Designing a minibinder against a Burkholderiales DUF1877 domain-containing protein

Target sequence: MGYDLSLCTVSDEQLDHLRGNTAHTRDFIEGRRPKMTTTEKVGSWFSKREVTKEVDVELGCAWPESEVACTALYSKGGLYFVLNGTTAKVDGVTNFPNVGGRYRGEMLGLAVELGEVQLGHAHAFRAAQVAELRAALRDLDAATVEERSRAYASETGSDEQELAQDALADVKALREFLDRACSAHLGMIWFWG

Starting binder: GLDRKFDDVREIVLFPAFQGEEEEGFRALDRFFDIERVDEGKRREYRAEAEERVREWRERRAQ

Structure prediction before any mutation:
């Protein structure tokens, strides 16, 4: 709850389902199997009536059985600035933590827009874009993270020490997440909230 | 408490303002207030703070 960026893995097959069925996005995140209603006639030959019931939607992919485990990142727009060196809109995979675009249904180039979760739409990268993002972070060192964090904190009036600590932890957590996802040939879903 | 949300309120409005999307930021703030069930008095306080931060940032950039 609050204003965190949550990441979880997704296979390309799961993403194909979600892309075609964006209303199932929250069900996926929360580990609930989607349902649909069907109608059938029941009763004797002289007293038939219609009864509705809920049945599982046919999925064609593995589905979480409980709320998915997420990696939480806490530096918000600071993460965007740390990755990109600017608050301006950028093209490419390092745009993914762009706080400003989440309520407009804006396509992020290579990202797939999914259904709403808490503070707007979830989005996803396929496994190929996750690999590209991991590569884009290769040369981002701690000194750059600290320098950019201080610049962003000054611009926003945030506590410089706290933001730098959050950003360092976030970059570490992001790298660890991307390493796991890439090793498993998985994409990622992200959402705010 | 609610004071821990001041950093979130500031971020929710400032980052979109940096990209010329201030109105989207305030719409996001209203949604945040609804989700967090912020009472009307605190909403007014937080919005006034957010508006002041955007004003201050705009003034710095104009110089």
């Amino acid at each position: 709850m609050g204003y965190d960026l949550s990441l979880c893995t997704v296979s390309d097959e799961q993403l194909d389902h979600l892309r075609g069925n964006t209303a199932h996005t929250r069900d996926f995140i929360e580990g609930r199997r989607p349902k649909m209603t069907t109608t059938e006639k029941v009763g004797s030959w002289f007293s038939k009536r219609e009864v509705t019931k809920e049945v599982d939607v046919e999925l064609g992919c593995a589905w979480p059985e409980s709320e998915v485990a997420c990696t939480a990142l806490y530096s918000k727009g600071g993460l965007y600035f740390v990755l990109n060196g600017t608050t301006a809109k950028v093209d490419g995979v390092t745009n993914f933590p762009n706080v400003g675009g989440r309520y407009r249904g804006e396509m992020l180039g290579l990202a797939v827009e999914l259904g709403e979760v808490q503070l707007g739409h979830a989005h996803a990268f396929r496994a190929a874009q996750v690999a590209e993002l991991r590569a884009a972070l290769r040369d981002l060192d701690a000194a750059t993270v600290e320098e950019r964090s201080r610049a962003y904190a000054s611009e926003t009036g945030s506590d410089e020490q706290e933001l730098a600590q959050d950003a360092l932890a976030d970059v570490k957590a992001l790298r660890e997440f991307l390493d796991r996802a890439c090793s498993a040939h998985l994409g990622m879903i992200w959402f705010w909230g | 408490g609610l004071d821990r949300k001041f950093d979130d309120v500031r971020e929710i409005v400032l980052f979109p303002a940096f990209q010329g999307e201030e109105e989207e930021g305030f719409r996001a703030l209203d949604r945040f207030f609804d989700i967090e069930r912020v009472d009307e008095g605190k909403r007014r306080e937080y919005r006034a703070e957010a508006e002041e931060r955007v004003r201050e940032w705009r003034e710095r950039r104009a110089q």

All structures and binding outcomes here come from computational prediction, not from experiment.

1. The first mutant combines Glu11Leu and Phe15Tyr in binder helix 1. Glu11 rests on target Lys76 and hydrogen-bonds to Tyr152 and the Gly77 backbone, while Phe15 lies against target Gly77, Tyr80, Thr87, Val99 and Tyr152. The outcome is a large decline in predicted binding. No reliable pose emerges. Lost hydrogen bonds or a poorly accommodated hydroxyl could each be responsible.

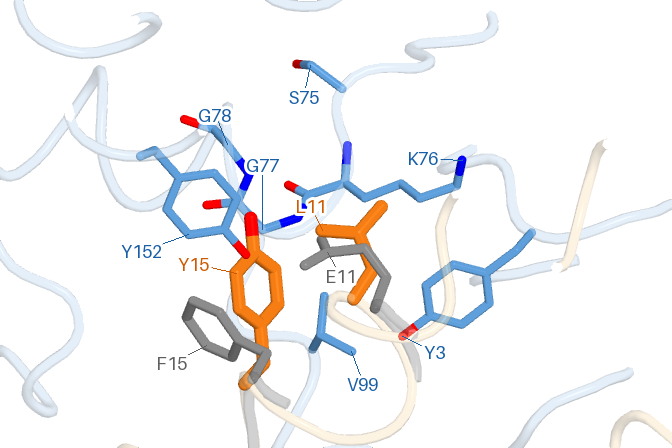
Glu11Leu and Phe15Tyr overlaid on the parent's pose near target Lys76, Gly77 and Tyr152, with old side chains gray, new ones orange and target residues blue. The close-ups each come from a single predicted structure, whose polar contacts are dashed; the description keeps to bonds found in a majority of the models.

2. Asp8Tyr and Arg31Tyr replace residues that form salt bridges with target Lys76 and Glu116 and touch target Tyr3 and Tyr103, respectively. Against the parent, predicted binding is judged worse. Tyr8 still touches Lys76 and Tyr31 hydrogen-bonds to Glu116, but neutral rings cannot keep the charge pairs, which probably matters at one site or both.

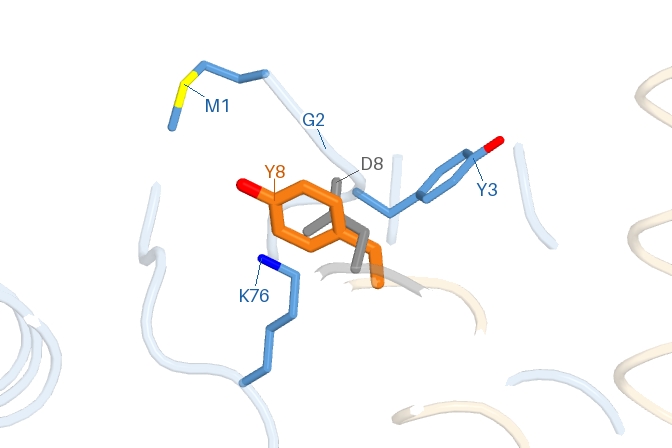
Asp8Tyr beside target Tyr3 and Lys76.

3. Asp7Asn changes a helix 1 residue with no stable target contact. This sequence is predicted to bind more loosely. Asn7 makes no lasting contact either, so the contacts don't explain the result.

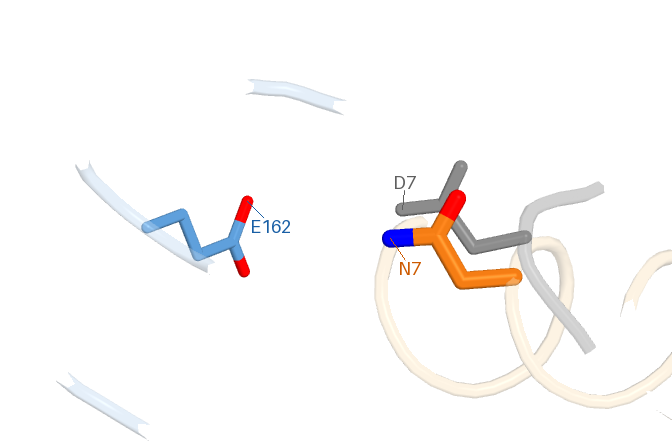
Asp7Asn with target Glu162.

4. Ala28Gly alters a helix 2 residue resting on target Tyr103, and Arg61Asn alters a helix 3 residue paired with target Glu155. The modelled interaction loses much of its strength, and the binder cannot be placed with confidence. Glycine may loosen the helix and asparagine cannot form the salt bridge, but the two effects can't be separated.

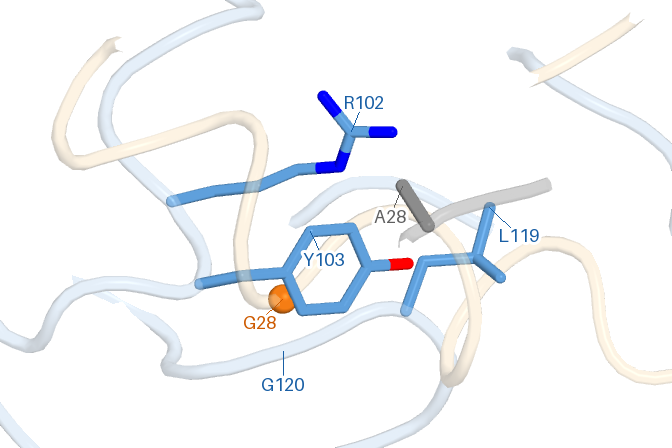
Ala28Gly overlaid on the parent's pose, near target Tyr103 and Leu119.

5. Glu21Asp shortens a binder loop residue that forms salt bridges with target Lys89 and Arg104. Predicted affinity goes up, and this mutant becomes the parent. Asp21 keeps only the Lys89 bridge, and the pose shifts: binder Lys5 meets target Tyr3, Asp8 hydrogen-bonds to that tyrosine's backbone, and binder Glu11 loses its hydrogen bonds. The gain may come from this resettling more than from the aspartate's own contact.

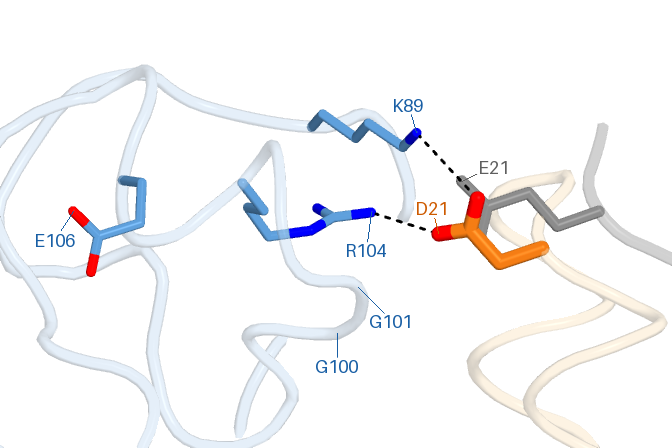
Glu21Asp with target Lys89 and Arg104.

6. Next come Phe18Leu and Arg53Tyr. Phe18 leans on target Thr156, and Arg53 hydrogen-bonds to that threonine's backbone. The outcome is essentially no change in predicted binding, so the parent stays. Leu18 contacts target Thr87, Tyr53 only grazes Thr156, and binder Glu11 and Gln19 pick up hydrogen bonds. Gains and losses may cancel.

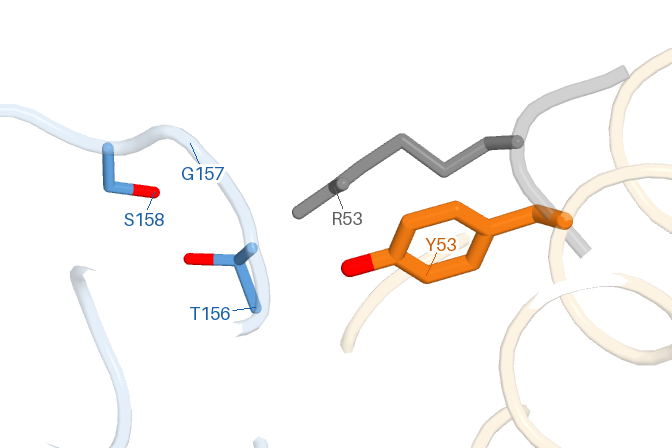
Arg53Tyr near target Thr156, Gly157 and Ser158.

7. Glu11Phe changes a residue that now simply lies against target Lys76. Compared with the parent, predicted binding is far worse, with no trustworthy pose. Taken with the earlier leucine, this suggests that a greasy side chain is a poor substitute for an acid beside that lysine.

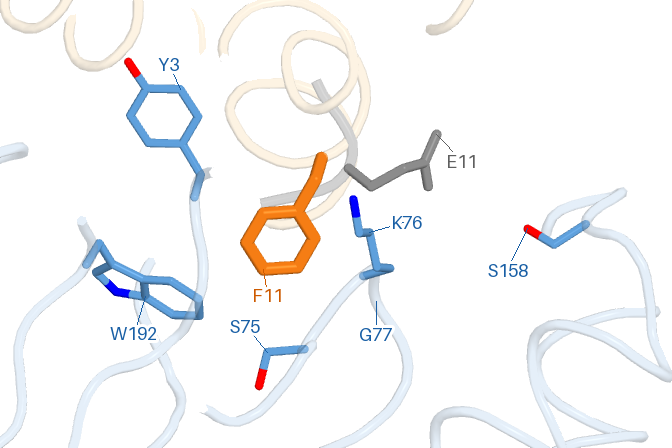
Glu11Phe near target Lys76, Gly77 and Trp192.

8. Lys5Arg swaps the helix 1 residue lying on target Met1 and Tyr3. The mutant is predicted to bind much more loosely, and its placement is uncertain. The charge is unchanged, so the bulkier guanidinium group may fit badly, though no contacts are available to confirm that.

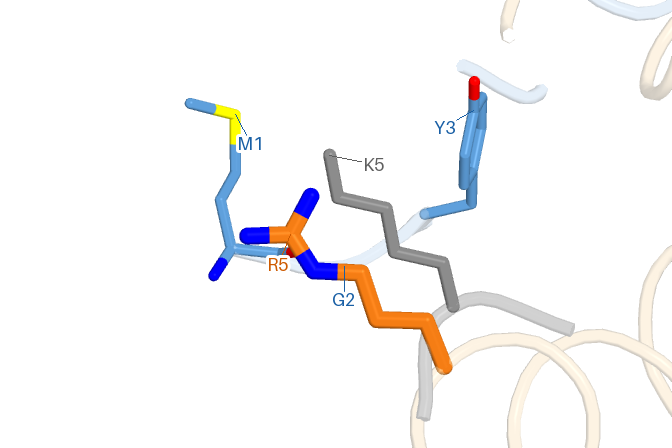
Lys5Arg overlaid on the parent's pose beside target Met1, Gly2 and Tyr3.

9. Phe18Gln comes with Arg61Val. Phe18 touches target Thr156, while Arg61 only brushes target Thr87 and Glu155. The modelled interaction gains a great deal of strength, and both mutations are carried forward. Gln18 sits against target Thr87 and Tyr152 and hydrogen-bonds to the tyrosine, and Val61 rests on Glu155. Binder Phe15 trades Thr87 and Tyr152 for target Pro97. An amide plausibly suits these hydroxyl-bearing neighbours, but neither mutation can be credited alone.

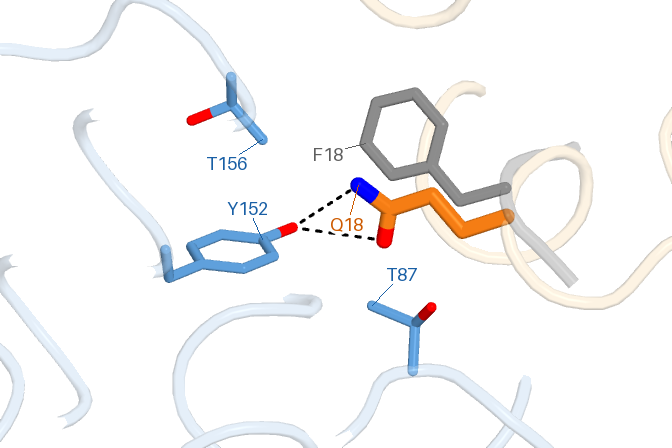
Phe18Gln among target Thr87, Tyr152 and Thr156.

10. Lys5Trp and Phe15Lys both fall in helix 1. Lys5 contacts target Tyr3, and Phe15 nestles among target Gly77, Tyr80, Pro97, Asn98 and Trp192. Predicted affinity drops sharply, leaving no dependable pose. A charge in that largely nonpolar pocket is probably costly, and tryptophan may be too bulky at position 5.

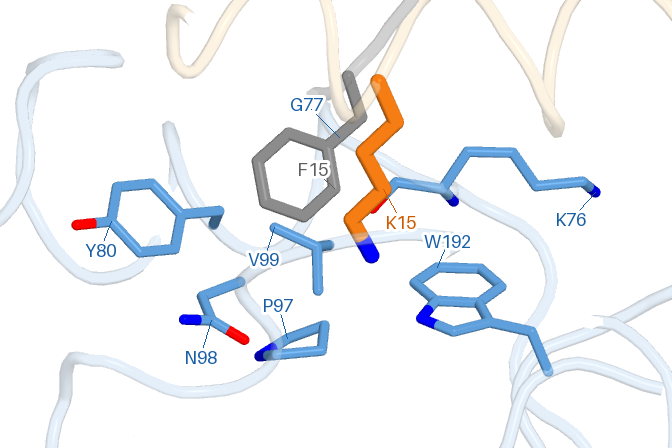
Phe15Lys overlaid on the parent's pose among target Tyr80, Pro97 and Trp192.

11. Phe15Tyr returns in the same pocket, now with Arg60Ala. Arg60 hydrogen-bonds to the backbone of target Ser154 and lies along Glu155, Thr156 and Gly157. The outcome is a steep decline in predicted binding, without a convincing pose. Both Tyr15 mutants fare badly, hinting that the pocket dislikes a hydroxyl, but the loss of Arg60's contacts could also explain this one.

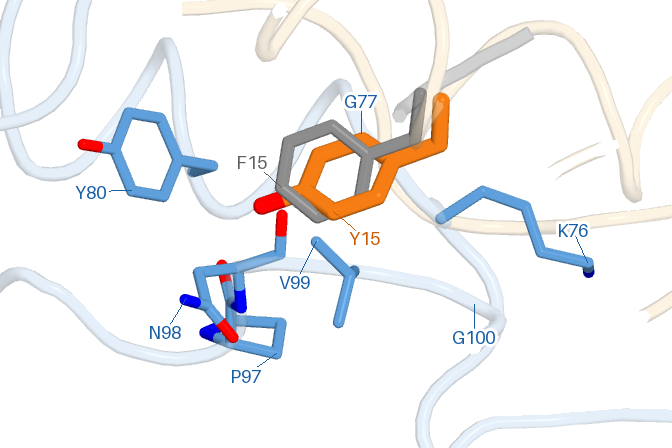
Phe15Tyr overlaid on the parent's pose near target Gly77, Tyr80 and Val99.

12. Phe15Met, on its own, replaces the ring lying against target Tyr80, Trp192 and their neighbours. Predicted binding is judged about equivalent, and the parent is kept. Met15 touches target Lys76, Gly77, Val99 and Trp192. The site appears to need nonpolar bulk more than aromaticity.

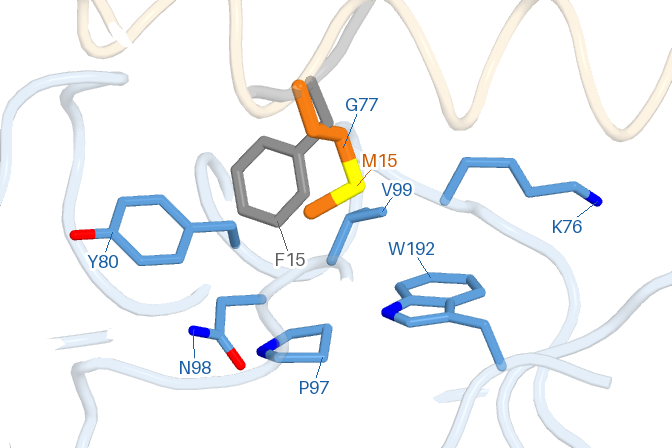
Phe15Met among target Lys76, Gly77, Val99 and Trp192.

13. Gln18Val is paired with Ile35Gln. Gln18 touches target Thr87 and hydrogen-bonds to Tyr152, while Ile35, in helix 2, rests on target Gln118. This sequence is predicted to bind far more loosely. Val18 keeps only Thr87. Gln35 gains a hydrogen bond to Gln118, but binder Lys5 loses target Tyr3 and Asp8 loses its bond to that backbone. The missing Tyr152 bond may contribute, though either mutation could be the cause.

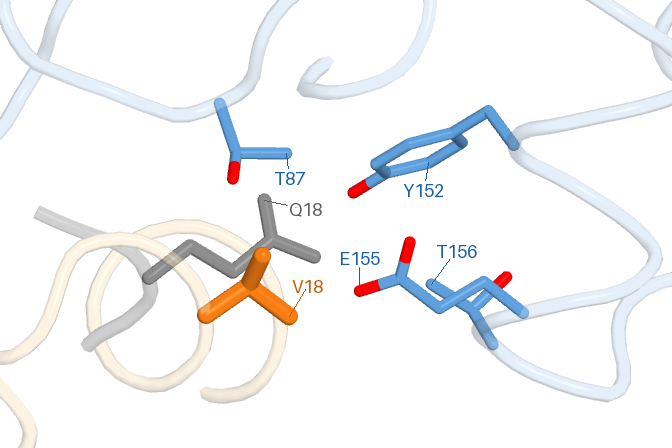
Gln18Val with target Thr87 and Tyr152.

14. Asp8His replaces an acid that bonds to the backbone of target Tyr3 and pairs with Lys76, while sitting near the like-charged target Asp4. The modelled interaction weakens greatly. His8 makes only glancing contacts, and binder Ile12 comes away from target Tyr3 and Leu119. As with tyrosine here, losing the small carboxylate seems to outweigh any relief of repulsion.

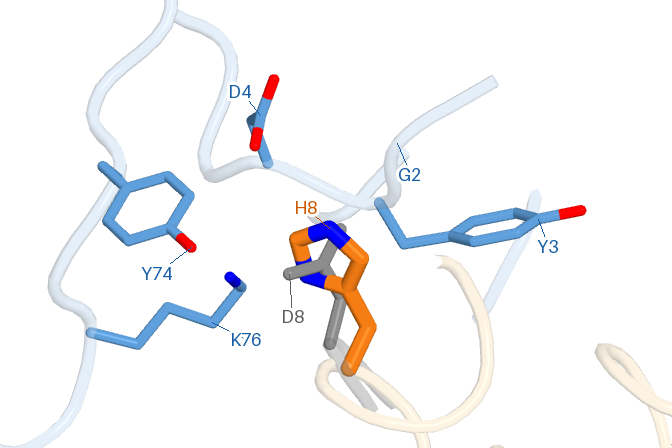
Asp8His near target Tyr3, Asp4 and Lys76.

15. Pro16Phe changes a helix 1 residue that touches target Val99. Predicted affinity rises, making this the new parent. Phe16 keeps Val99 and also reaches target Trp192, while binder Arg31 gains a hydrogen bond to the backbone of target Leu119. The ring likely covers more hydrophobic surface, and removing proline may also steady the helix.

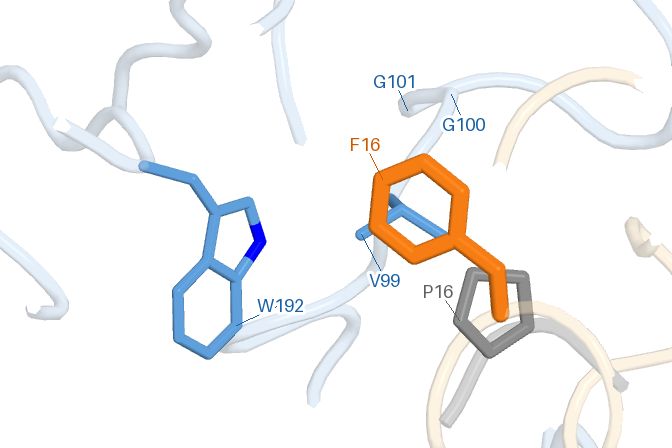
Pro16Phe beside target Val99 and Trp192.

16. Arg31Phe is combined with Arg60Lys. Arg31 pairs with target Glu116, bonds to the Leu119 backbone and touches Gly120. Arg60 bonds to the backbone of target Ser154 and touches Thr156. The outcome is no real change in predicted binding, and neither mutation is kept. Phe31 lies across Glu116, Leu119 and Gly120, perhaps making up in packing for its lost polar bonds, and Lys60 preserves the Ser154 bond.

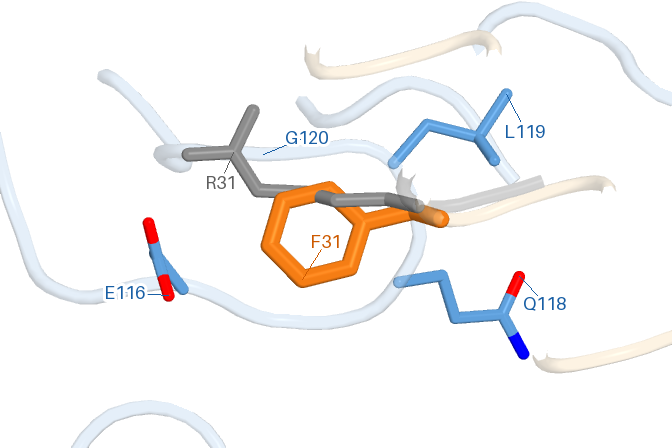
Arg31Phe against target Glu116, Leu119 and Gly120.

17. Asp21Glu restores the original loop residue at the salt bridge with target Lys89. Predicted binding is judged about equal to the parent's, so Asp21 stays. Glu21 keeps the bridge and adds contact with target Val99. Aspartate's earlier advantage seems to depend on the surrounding sequence and pose.

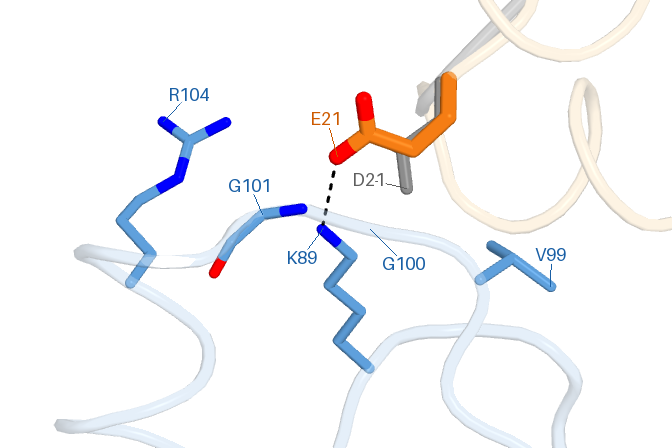
Asp21Glu with target Lys89 and Val99.

18. Glu36Asp shortens a helix 2 residue that touches and hydrogen-bonds to target Tyr3. The mutant is predicted to bind about as tightly, and the parent is retained. Asp36 makes the same contacts, so either acid apparently reaches the tyrosine.

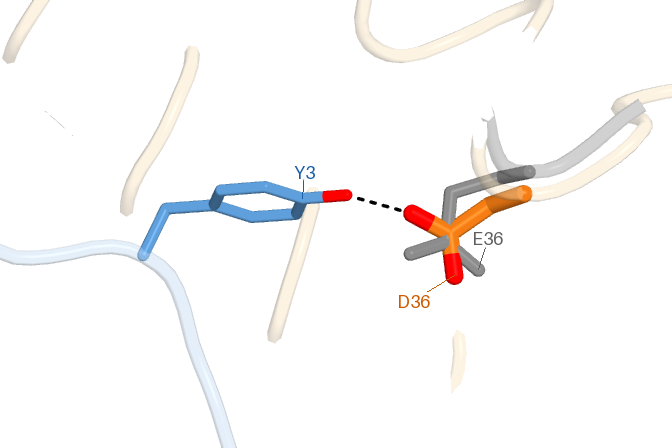
Glu36Asp beside target Tyr3.

The best design overall is mutant 15, carrying Pro16Phe, Phe18Gln, Glu21Asp and Arg61Val. It is predicted to bind far better than the starting binder, with a confidently modelled interface.

Final sequence: GLDRKFDDVREIVLFFAQQGDEEEGFRALDRFFDIERVDEGKRREYRAEAEERVREWRERVAQ

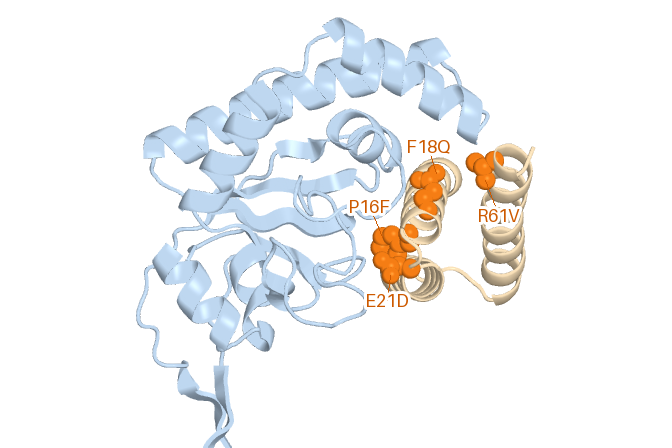
The final complex, with the target pale blue, the binder pale orange and the side chains that differ from the start as orange spheres.

For this target, the predictions favor a binder whose first helix carries most of the interface. Positions 15 and 16 want large nonpolar side chains against target Val99 and Trp192: phenylalanine or methionine at 15, and phenylalanine at 16. Near target Tyr3 and Lys76, they favor keeping Lys5, Asp8 and Glu11. Glutamine at 18, bonded to target Tyr152, is favored together with valine at 61, against target Glu155.

The edges look more forgiving. In the final background, either acid serves at 21, facing target Lys89, and at 36, facing target Tyr3. Phenylalanine at 31 is tolerated together with lysine at 60, which keeps the bond to the target's Ser154 backbone.

The single mutations argue against arginine at 5, asparagine at 7, histidine at 8 and phenylalanine at 11. Tyrosine or lysine at 15, tyrosine at 8, valine at 18, glycine at 28 and alanine at 60 are also among the changes to be wary of, though each was tested only alongside another mutation.